# Fitting a Nanobody to an Immunity 52 Family Protein

The target is an immunity 52 family protein from Gammaproteobacteria.

Target sequence: MRFEDGGALVAAIPDVKPIVIRVIQLAVELWPELDWCVLAPKDHYLRTKVFKDRQTVGWVGFCPHVLRAGDFPSADQLIDIPKRGTLIVSCPQVMDEGKRADVQRVAEIDIKLAELGYLPLFMN

Starting nanobody binder: DVQLQESGGGLVQAGGSLRLSCAASGSTYEINYGGWWRQAPGKEREFVARIVPGLIPRLADSVKGRFTISIDSAENTLALQMNRLKPEDTAVYYCFAFLGNKYWGQGTQVTVSS

Here is the predicted structure of the unmutated complex.
Amino acid sequence: MRFEDGGALVAAIPDVKPIVIRVIQLAVELWPELDWCVLAPKDHYLRTKVFKDRQTVGWVGFCPHVLRAGDFPSADQLIDIPKRGTLIVSCPQVMDEGKRADVQRVAEIDIKLAELGYLPLFMN
Amino acid sequence: DVQLQESGGGLVQAGGSLRLSCAASGSTYEINYGGWWRQAPGKEREFVARIVPGLIPRLADSVKGRFTISIDSAENTLALQMNRLKPEDTAVYYCFAFLGNKYWGQGTQVTVSS
Repeated sequence: MRFEDGGALVAAIPDVKPIVIRVIQLAVELWPELDWCVLAPKDHYLRTKVFKDRQTVGWVGFCPHVLRAGDFPSADQLIDIPKRGTLIVSCPQVMDEGKRADVQRVAEIDIKLAELGYLPLFMN
Repeated sequence: DVQLQESGGGLVQAGGSLRLSCAASGSTYEINYGGWWRQAPGKEREFVARIVPGLIPRLADSVKGRFTISIDSAENTLALQMNRLKPEDTAVYYCFAFLGNKYWGQGTQVTVSS
């Protein structure tokens, strides 16, 4: 199970980063079958994804695998969720899909996840 | 079914230029990203360059300022422009591209003589 949210709603909430992290942590804890969970701007899904047919880490995403920090040098933060996987924070602020640096960070993470076999098909 | 066809390798004197090309066939997908790795005799493969359409390319430090990578999405073709070549650039160059899956070319030899 997974869910996605547009960036416009998230950008309207002050100090939203800790809230988003906690919401996704709770979803992962309360839903043992959750295999991917991401928050990203909606235009990222339309315009800036590297893989049209796969998921994305977006701004904050849950990956059900243990990750090594050395594999993800562009990520702002990797948060271990014991026995479940890793929460990936791609950008230090809310991801702006119009900002090349933010899009580049997400692209590098998505590419590495796909190469590890950890980036699931979006439509499958 | 998907094939990456590499071309443009060969022998060149130090200071010269070569342009490598990598054309994808057999897919309905456009290239999501692609690039080159290289392998010199007796050495492990090393990263050279990668490009995602619309994003700033990534290049290895050893080739920054000398190599340029580009992508033509309409032709499903990657190109590596290699300028000011040095003998240490001698290697087999392998293109890679992701089109639904990751694919590799068969390699093209680049030899830079002194």

Everything said here about structures and binding was computed by models, and none of it was measured at the bench. Residues are numbered sequentially along each chain as shown.

## The second loop, beside Val50 and Val103

The first step made three edits to the binder: alanine in place of Gly54, arginine in place of Leu55, and tyrosine in place of Phe98. Together they were predicted to impair binding severely, so the starting design remained the template, the design that each new step edits and is compared with. In the template, Leu55 in the second loop (CDR2) had rested against the target's Val103, and Phe98 in the third loop (CDR3) against the target's Phe51 and Ala114. Gly54 had no lasting contact. The variant could not be placed reliably on the target, so its new contacts cannot be read. A charged arginine may sit poorly beside a nonpolar valine, but with three edits at once none can be blamed alone.

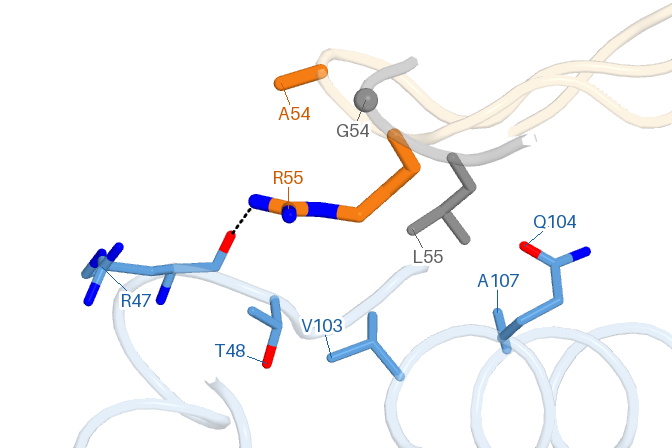
Close-up of arginine in place of Leu55 and alanine in place of Gly54, with the old side chains in gray, the new ones in orange, and target residues Arg47, Thr48, Val103, Gln104 and Ala107 in blue. These views use one predicted model apiece and draw its polar contacts as dashes; the text goes by what most predictions agree on, which may be fewer bonds.

The second step made a single edit, threonine in place of Val52, also in CDR2. It scored far below the template, which was kept. Val52 had packed against the target's Val50, and the model found no dependable placement for the threonine version. Threonine is close to valine in size but more polar. That seems a small change for so large a drop, and the contacts leave it unexplained.

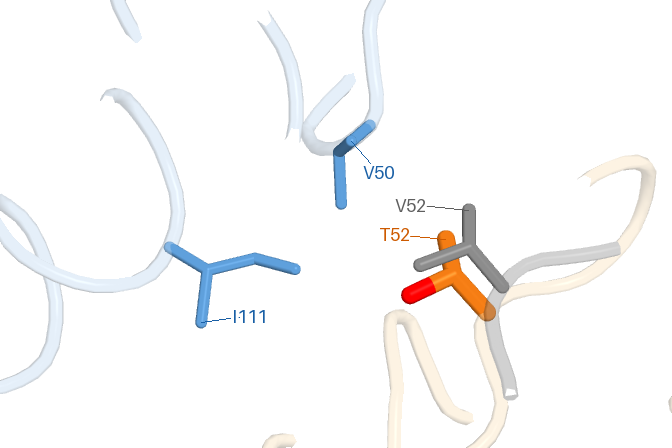
Close-up of threonine in place of Val52, near target residues Val50 and Ile111.

In the third step, valine took the place of Leu55. This edit alone was predicted to be deleterious, and the template again stood. The leucine's contact with the target's Val103 could not be traced in the variant, whose position on the target was uncertain. Valine is as nonpolar as leucine, so a loss of greasy character is unlikely to be the reason, and the contacts offer no other.

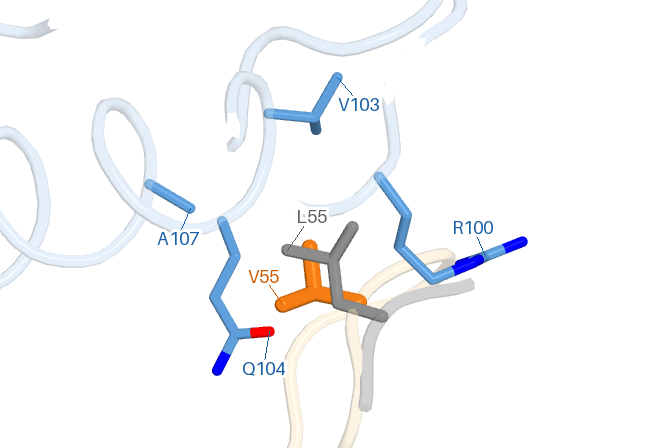
Close-up of valine in place of Leu55, near target residues Arg100, Val103, Gln104 and Ala107.

## The third loop, beside Asp53 and Leu121

The fourth step put arginine in place of Gly100, in CDR3. It was predicted to strengthen binding, and the edited design became the template. The glycine had only grazed the target's Arg54. The new arginine formed a salt bridge with the target's Asp53 and lay against its Leu121, while its backbone hydrogen-bonded to Arg54. The likely reason is charge: a positive side chain had arrived next to a negative one.

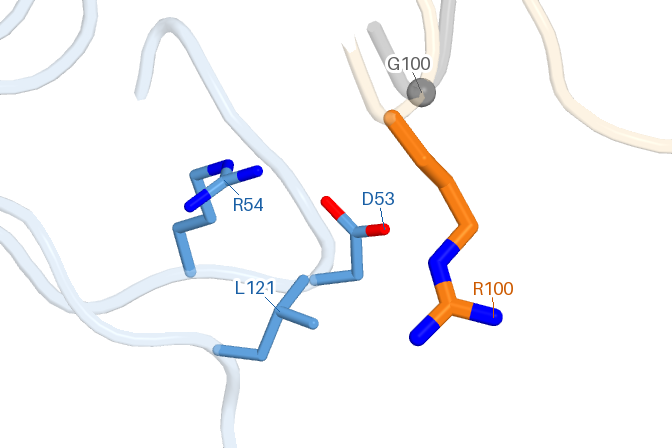
Close-up of arginine in place of Gly100, near target residues Asp53, Arg54 and Leu121.

## The first loop, around Phe51

The fifth step paired leucine in place of Tyr33, in the first loop (CDR1), with phenylalanine in place of Ile56, in CDR2. The pair scored above the template and was carried forward. Tyr33 had packed on the target's Phe51, Ile111 and Glu115 and hydrogen-bonded to Glu115; Leu33 kept only Phe51 and Ile111. Position 56 stayed against the target's Arg100, though its backbone hydrogen bond to Gln104 disappeared. Elsewhere, the binder's Asn32 gained a hydrogen bond to the backbone of the target's Lys52, and the binder's own Arg100 lost its salt bridge with Asp53. Leucine may suit the nonpolar pair Phe51 and Ile111, but the step does not show which edit helped.

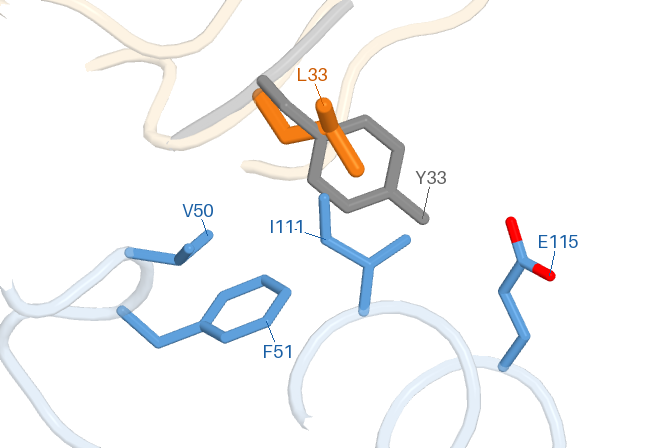
Close-up of leucine in place of Tyr33, near target residues Val50, Phe51, Ile111 and Glu115.

The sixth step put serine in place of Asn32, in CDR1, and asparagine in place of Lys102, in CDR3. The two were predicted to weaken binding greatly, and the template did not change. Asn32 had packed on the target's Phe51 while its side chain hydrogen-bonded to the backbone of Lys52. Lys102 had no steady partner in this template. The variant's pose was too uncertain to interpret. Serine is polar but shorter than asparagine, so it may not have been able to fill both roles, though the second edit clouds that reading.

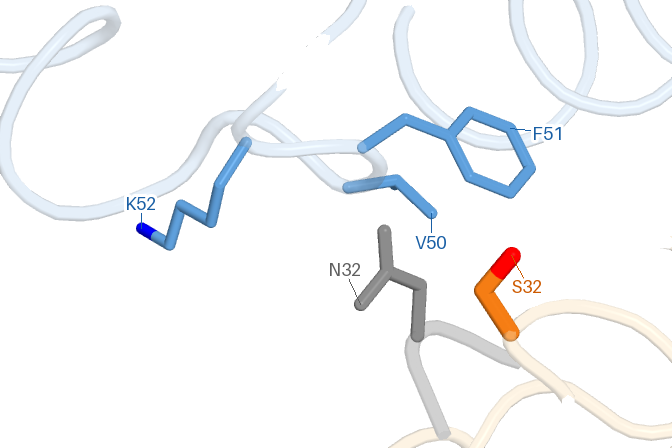
Close-up of serine in place of Asn32, near target residues Val50, Phe51 and Lys52.

For the seventh step, isoleucine replaced Leu33 and leucine replaced Phe98. This combination scored below the template and was set aside. The binder shifted on the target. Ile33 touched Phe51, Ile111, Ala114 and Glu115, more residues than Leu33 had, while Leu98 gave up Phe51 and packed on Arg54 and Ala114. Asn32 exchanged the backbone of Lys52 for Arg54, Arg50 gained a salt bridge with Glu115, Val52 moved from Val50 to Phe51, and Leu55 left Val103. Losing the aromatic ring at position 98 may have mattered, since it had faced the aromatic Phe51, but the two edits cannot be separated.

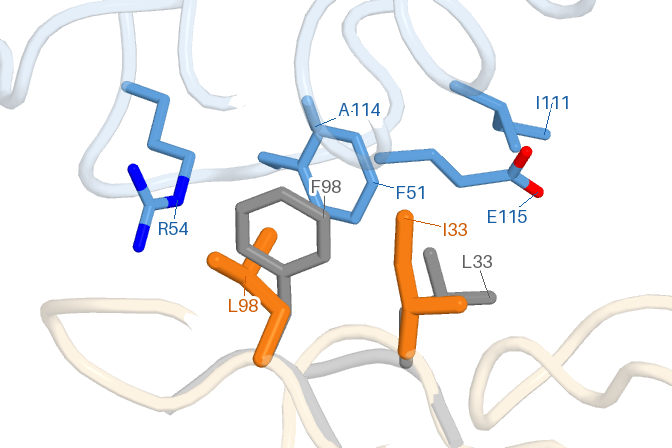
Close-up of isoleucine in place of Leu33 and leucine in place of Phe98, with the old binder laid onto the new pose, near target residues Phe51, Arg54, Ile111, Ala114 and Glu115.

The eighth step placed aspartate at Asn32 and glutamine at Leu55. Together they were predicted to be strongly deleterious, leaving the template in place. The contacts at stake were Asn32 with the target's Phe51 and the backbone of Lys52, and Leu55 with Val103. No trustworthy pose came back to show what replaced them. Aspartate matches asparagine in size but adds a negative charge, which may be what this spot did not accept; the glutamine could equally have contributed.

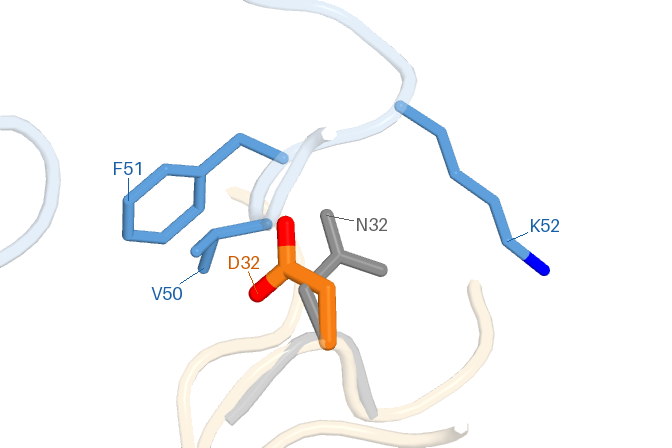
Close-up of aspartate in place of Asn32, with the variant laid onto the earlier design's pose, near target residues Val50, Phe51 and Lys52.

## The third loop, from Phe51 to Glu115

The ninth step was tryptophan in place of Phe98, by itself. It was predicted to improve binding, and it entered the template. Phe98 had packed on the target's Phe51 and Ala114; Trp98 kept both and added Glu115. Nearby, the binder's Asn101 gained a hydrogen bond to the target's Arg54. Tryptophan's larger aromatic surface probably covered more of this patch.

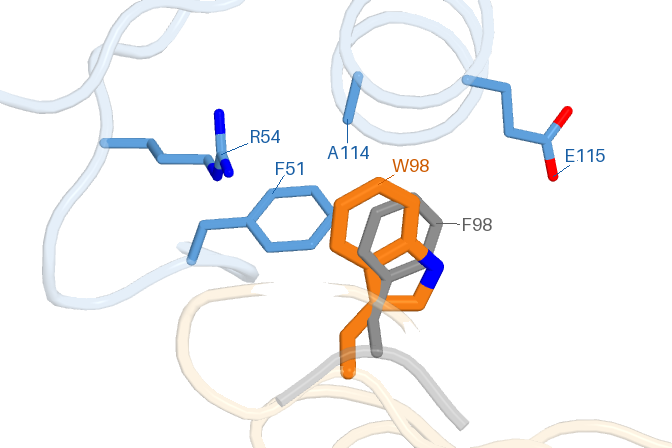
Close-up of tryptophan in place of Phe98, near target residues Phe51, Arg54, Ala114 and Glu115.

In the tenth step, phenylalanine replaced Leu33, proline replaced Phe56, and tyrosine replaced Trp98. The trio scored far below the template, which was retained. Phe33 still met the target's Phe51 and Ile111, and Pro56 still met its Arg100. Tyr98, however, held only Phe51, without Ala114 or Glu115. Leu55 also lost Thr48, and Asn101 lost its hydrogen bond to Arg54. The smaller tyrosine may simply have covered less than tryptophan, but the other two edits may share in the result.

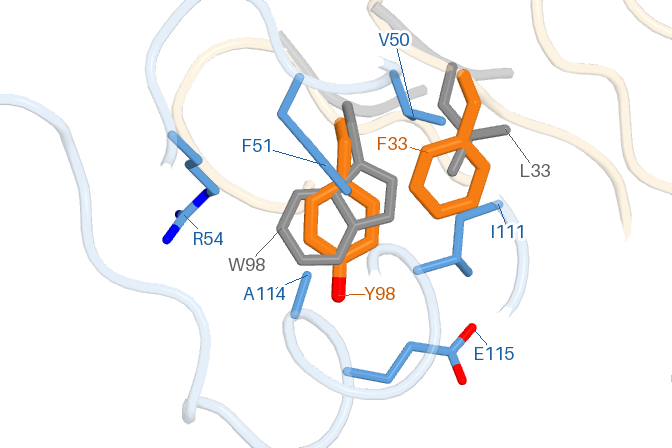
Close-up of tyrosine in place of Trp98 and phenylalanine in place of Leu33, near target residues Val50, Phe51, Arg54, Ile111, Ala114 and Glu115.

The eleventh step put aspartate in place of the binder's Arg100. This one edit was predicted to weaken binding drastically, and the template kept its arginine. The arginine had packed on the target's Leu121, with its backbone hydrogen-bonded to Arg54; the aspartate only brushed Asp53. The backbones of Gly54 and Phe56 did gain hydrogen bonds, to the target's Arg100 and Gln104. Against that, Leu55 lost Thr48, Trp98 lost Glu115, and Asn101 lost Arg54. Two negative charges close together, Asp100 on the binder and Asp53 on the target, would be expected to repel.

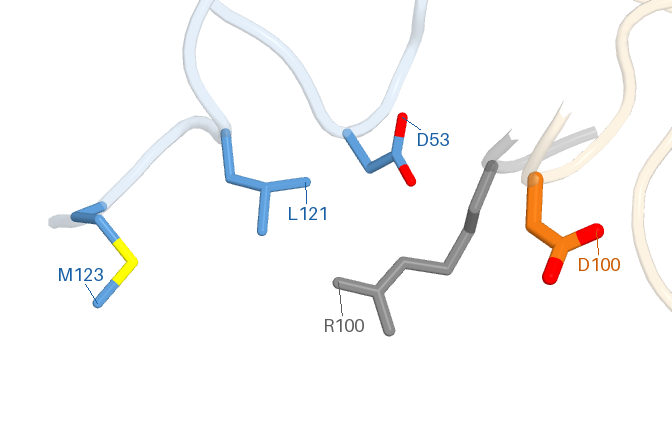
Close-up of aspartate in place of Arg100, near target residues Asp53, Leu121 and Met123.

## Arg50 and its surroundings

The twelfth step combined tyrosine in place of Asn32, alanine in place of Arg50, and asparagine in place of Arg100. It was predicted to impair binding heavily, and nothing was carried forward. In the template, Asn32 worked against the target's Phe51 and Lys52, Arg50 in CDR2 packed on Ile111, and Arg100 packed on Leu121. The variant could not be docked with confidence. Two positive side chains had given way to smaller, uncharged ones, a plausible cause, though the step cannot divide the loss among its edits.

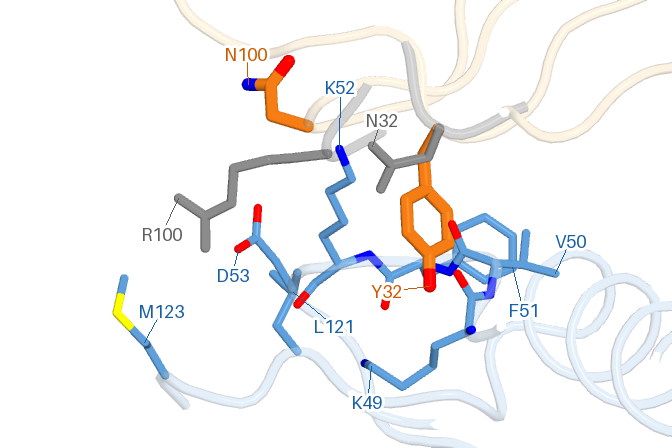
Close-up of tyrosine in place of Asn32 and asparagine in place of Arg100, with the variant laid onto the earlier design's pose, near target residues Lys49, Val50, Phe51, Lys52, Asp53, Leu121 and Met123.

The thirteenth step set lysine at Tyr29, in CDR1, alanine again at Arg50, and tryptophan at Leu55. The result fell far below the template, which stayed. Tyr29 had made only marginal contact with the target's Asp53, Arg50 had lain on Ile111, and Leu55 had touched Thr48 and Val103. Once more the predicted pose was unreliable. Alanine is much smaller than arginine and would cover less of Ile111, but that is only one candidate among three edits.

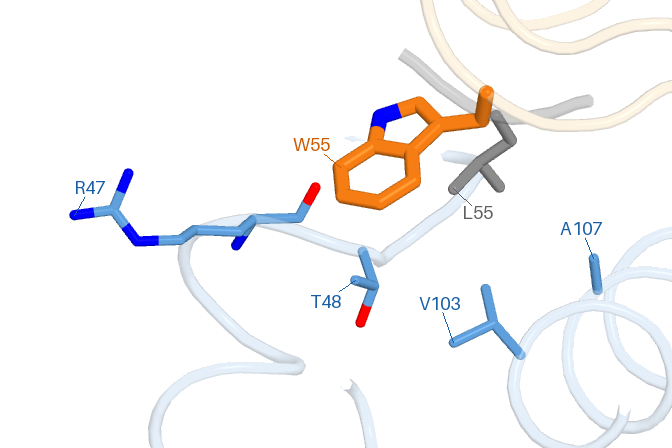
Close-up of tryptophan in place of Leu55, near target residues Arg47, Thr48, Val103 and Ala107.

## The second loop, from Thr48 to Val103

The fourteenth step was glycine in place of Leu55. It was predicted to be neutral, and the template kept its leucine. The leucine's packing on the target's Thr48 and Val103 vanished, as did Trp98's contact with Glu115. In exchange, the backbone of Gly55 hydrogen-bonded to the target's Arg100. That new bond may have offset the lost packing.

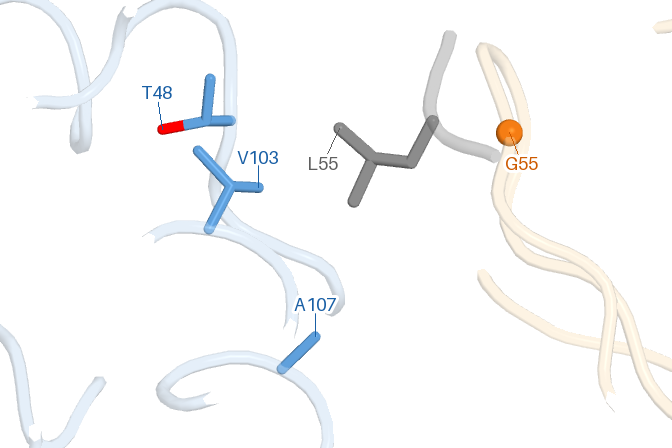
Close-up of glycine in place of Leu55, near target residues Thr48, Val103 and Ala107.

The fifteenth step changed three neighbors in CDR2: threonine in place of Val52, histidine in place of Pro53, and leucine in place of Gly54. The set was predicted to be beneficial and became part of the template. Thr52 still packed on the target's Val50. Pro53 and Gly54 had made no steady contact, whereas the His53 side chain hydrogen-bonded to the backbone of Lys49 and Val50 and packed on Val50 and Lys52, and Leu54 packed on Thr48 and Val50. Leu55 lost Thr48 and Val103, and Trp98 lost Glu115. The new polar and nonpolar contacts may have outweighed those losses, but the gain belongs to the set.

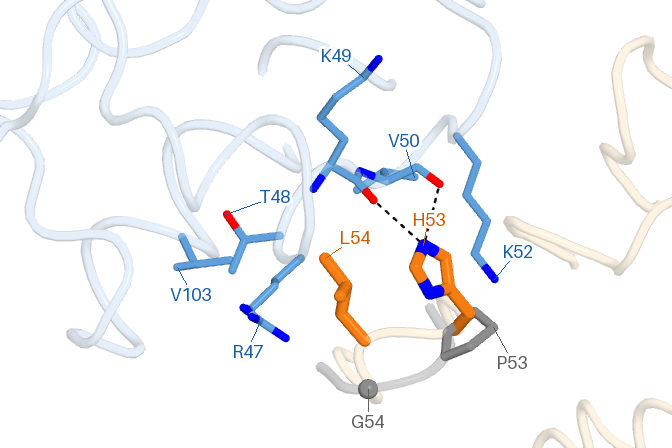
Close-up of leucine in place of Gly54 and histidine in place of Pro53, near target residues Arg47, Thr48, Lys49, Val50, Lys52 and Val103.

## The first loop, from Ile111 to Asp53

The sixteenth step put methionine in place of Leu33. It scored level with the template, which was left as it was. Met33 packed on the target's Phe51 and Ile111 just as the leucine had, and Tyr29 now settled against Asp53. Both side chains are nonpolar and of similar size, which fits the even result.

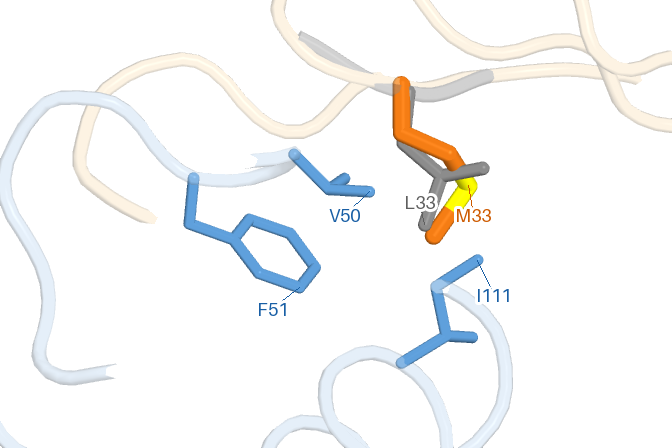
Close-up of methionine in place of Leu33, near target residues Val50, Phe51 and Ile111.

The seventeenth step joined glutamate in place of Tyr29 with alanine in place of Gly34, both in CDR1. The pair was predicted to weaken binding and was not adopted. Tyr29 had just reached the target's Asp53; Glu29 held nothing steadily, and position 34 had no lasting contact before or after. Asn32 gained Val50, Trp98 gained Glu115, and the binder's Arg100 formed a salt bridge with Asp53, while Asn101 lost Arg54. A negative glutamate near the negative Asp53 may have been unfavorable, although the alanine cannot be ruled out.

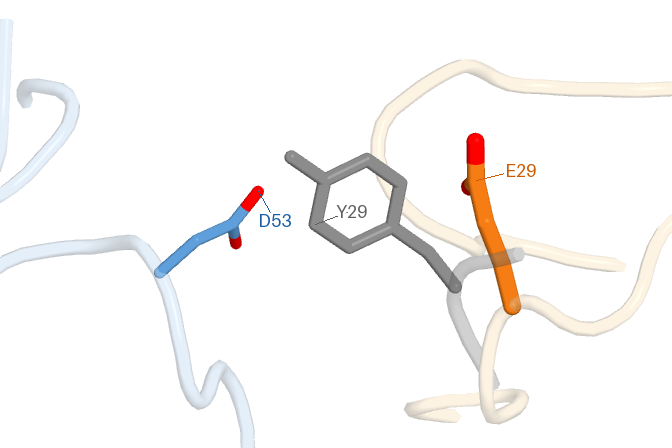
Close-up of glutamate in place of Tyr29, near target residue Asp53.

## The whole interface

The best design was the template left by the fifteenth step. It carries Leu33, Thr52, His53, Leu54, Phe56, Trp98 and Arg100, and was predicted to bind far better than the starting design.

Final design: DVQLQESGGGLVQAGGSLRLSCAASGSTYEINLGGWWRQAPGKEREFVARITHLLFPRLADSVKGRFTISIDSAENTLALQMNRLKPEDTAVYYCFAWLRNKYWGQGTQVTVSS

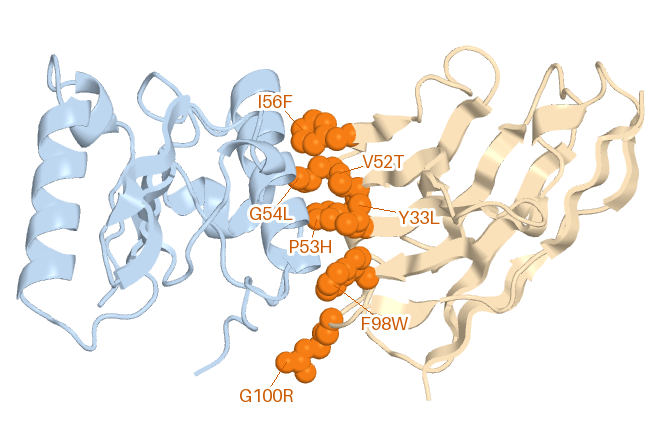
The whole final complex, with the target in pale blue, the binder in pale orange, and the side chains that differ from the start as orange spheres.

## What this target wants from a binder

The predictions favor a large aromatic side chain at position 98, against the target's Phe51 and Ala114. Tryptophan beat phenylalanine on its own; leucine and tyrosine appeared only in combinations that lost.

At position 100 they favor a positive charge near the target's Asp53. Arginine beat glycine, and aspartate was far worse, each as a lone edit. Negative side chains near Asp53 are best avoided.

Position 33 calls for a flexible nonpolar side chain facing Phe51 and Ile111. Leucine and methionine scored alike, though leucine's original gain was shared with Phe56, which packs on the target's Arg100.

Asn32 and Arg50 look worth keeping. Serine, aspartate and tyrosine at 32, and alanine at 50, all appeared in losing steps, but never alone. In the final model Asn32 holds Phe51 and Lys52, and Arg50 forms a salt bridge with the target's Glu108. So does Arg58, while Glu30 pairs with Lys52.

From 52 to 54, the favored set is threonine, histidine and leucine, reaching Thr48 through Lys52. It should be treated as a set, since threonine at 52 did badly alone in the starting design. Position 55 depends on context: valine lost in the starting design, yet glycine was neutral in a later one.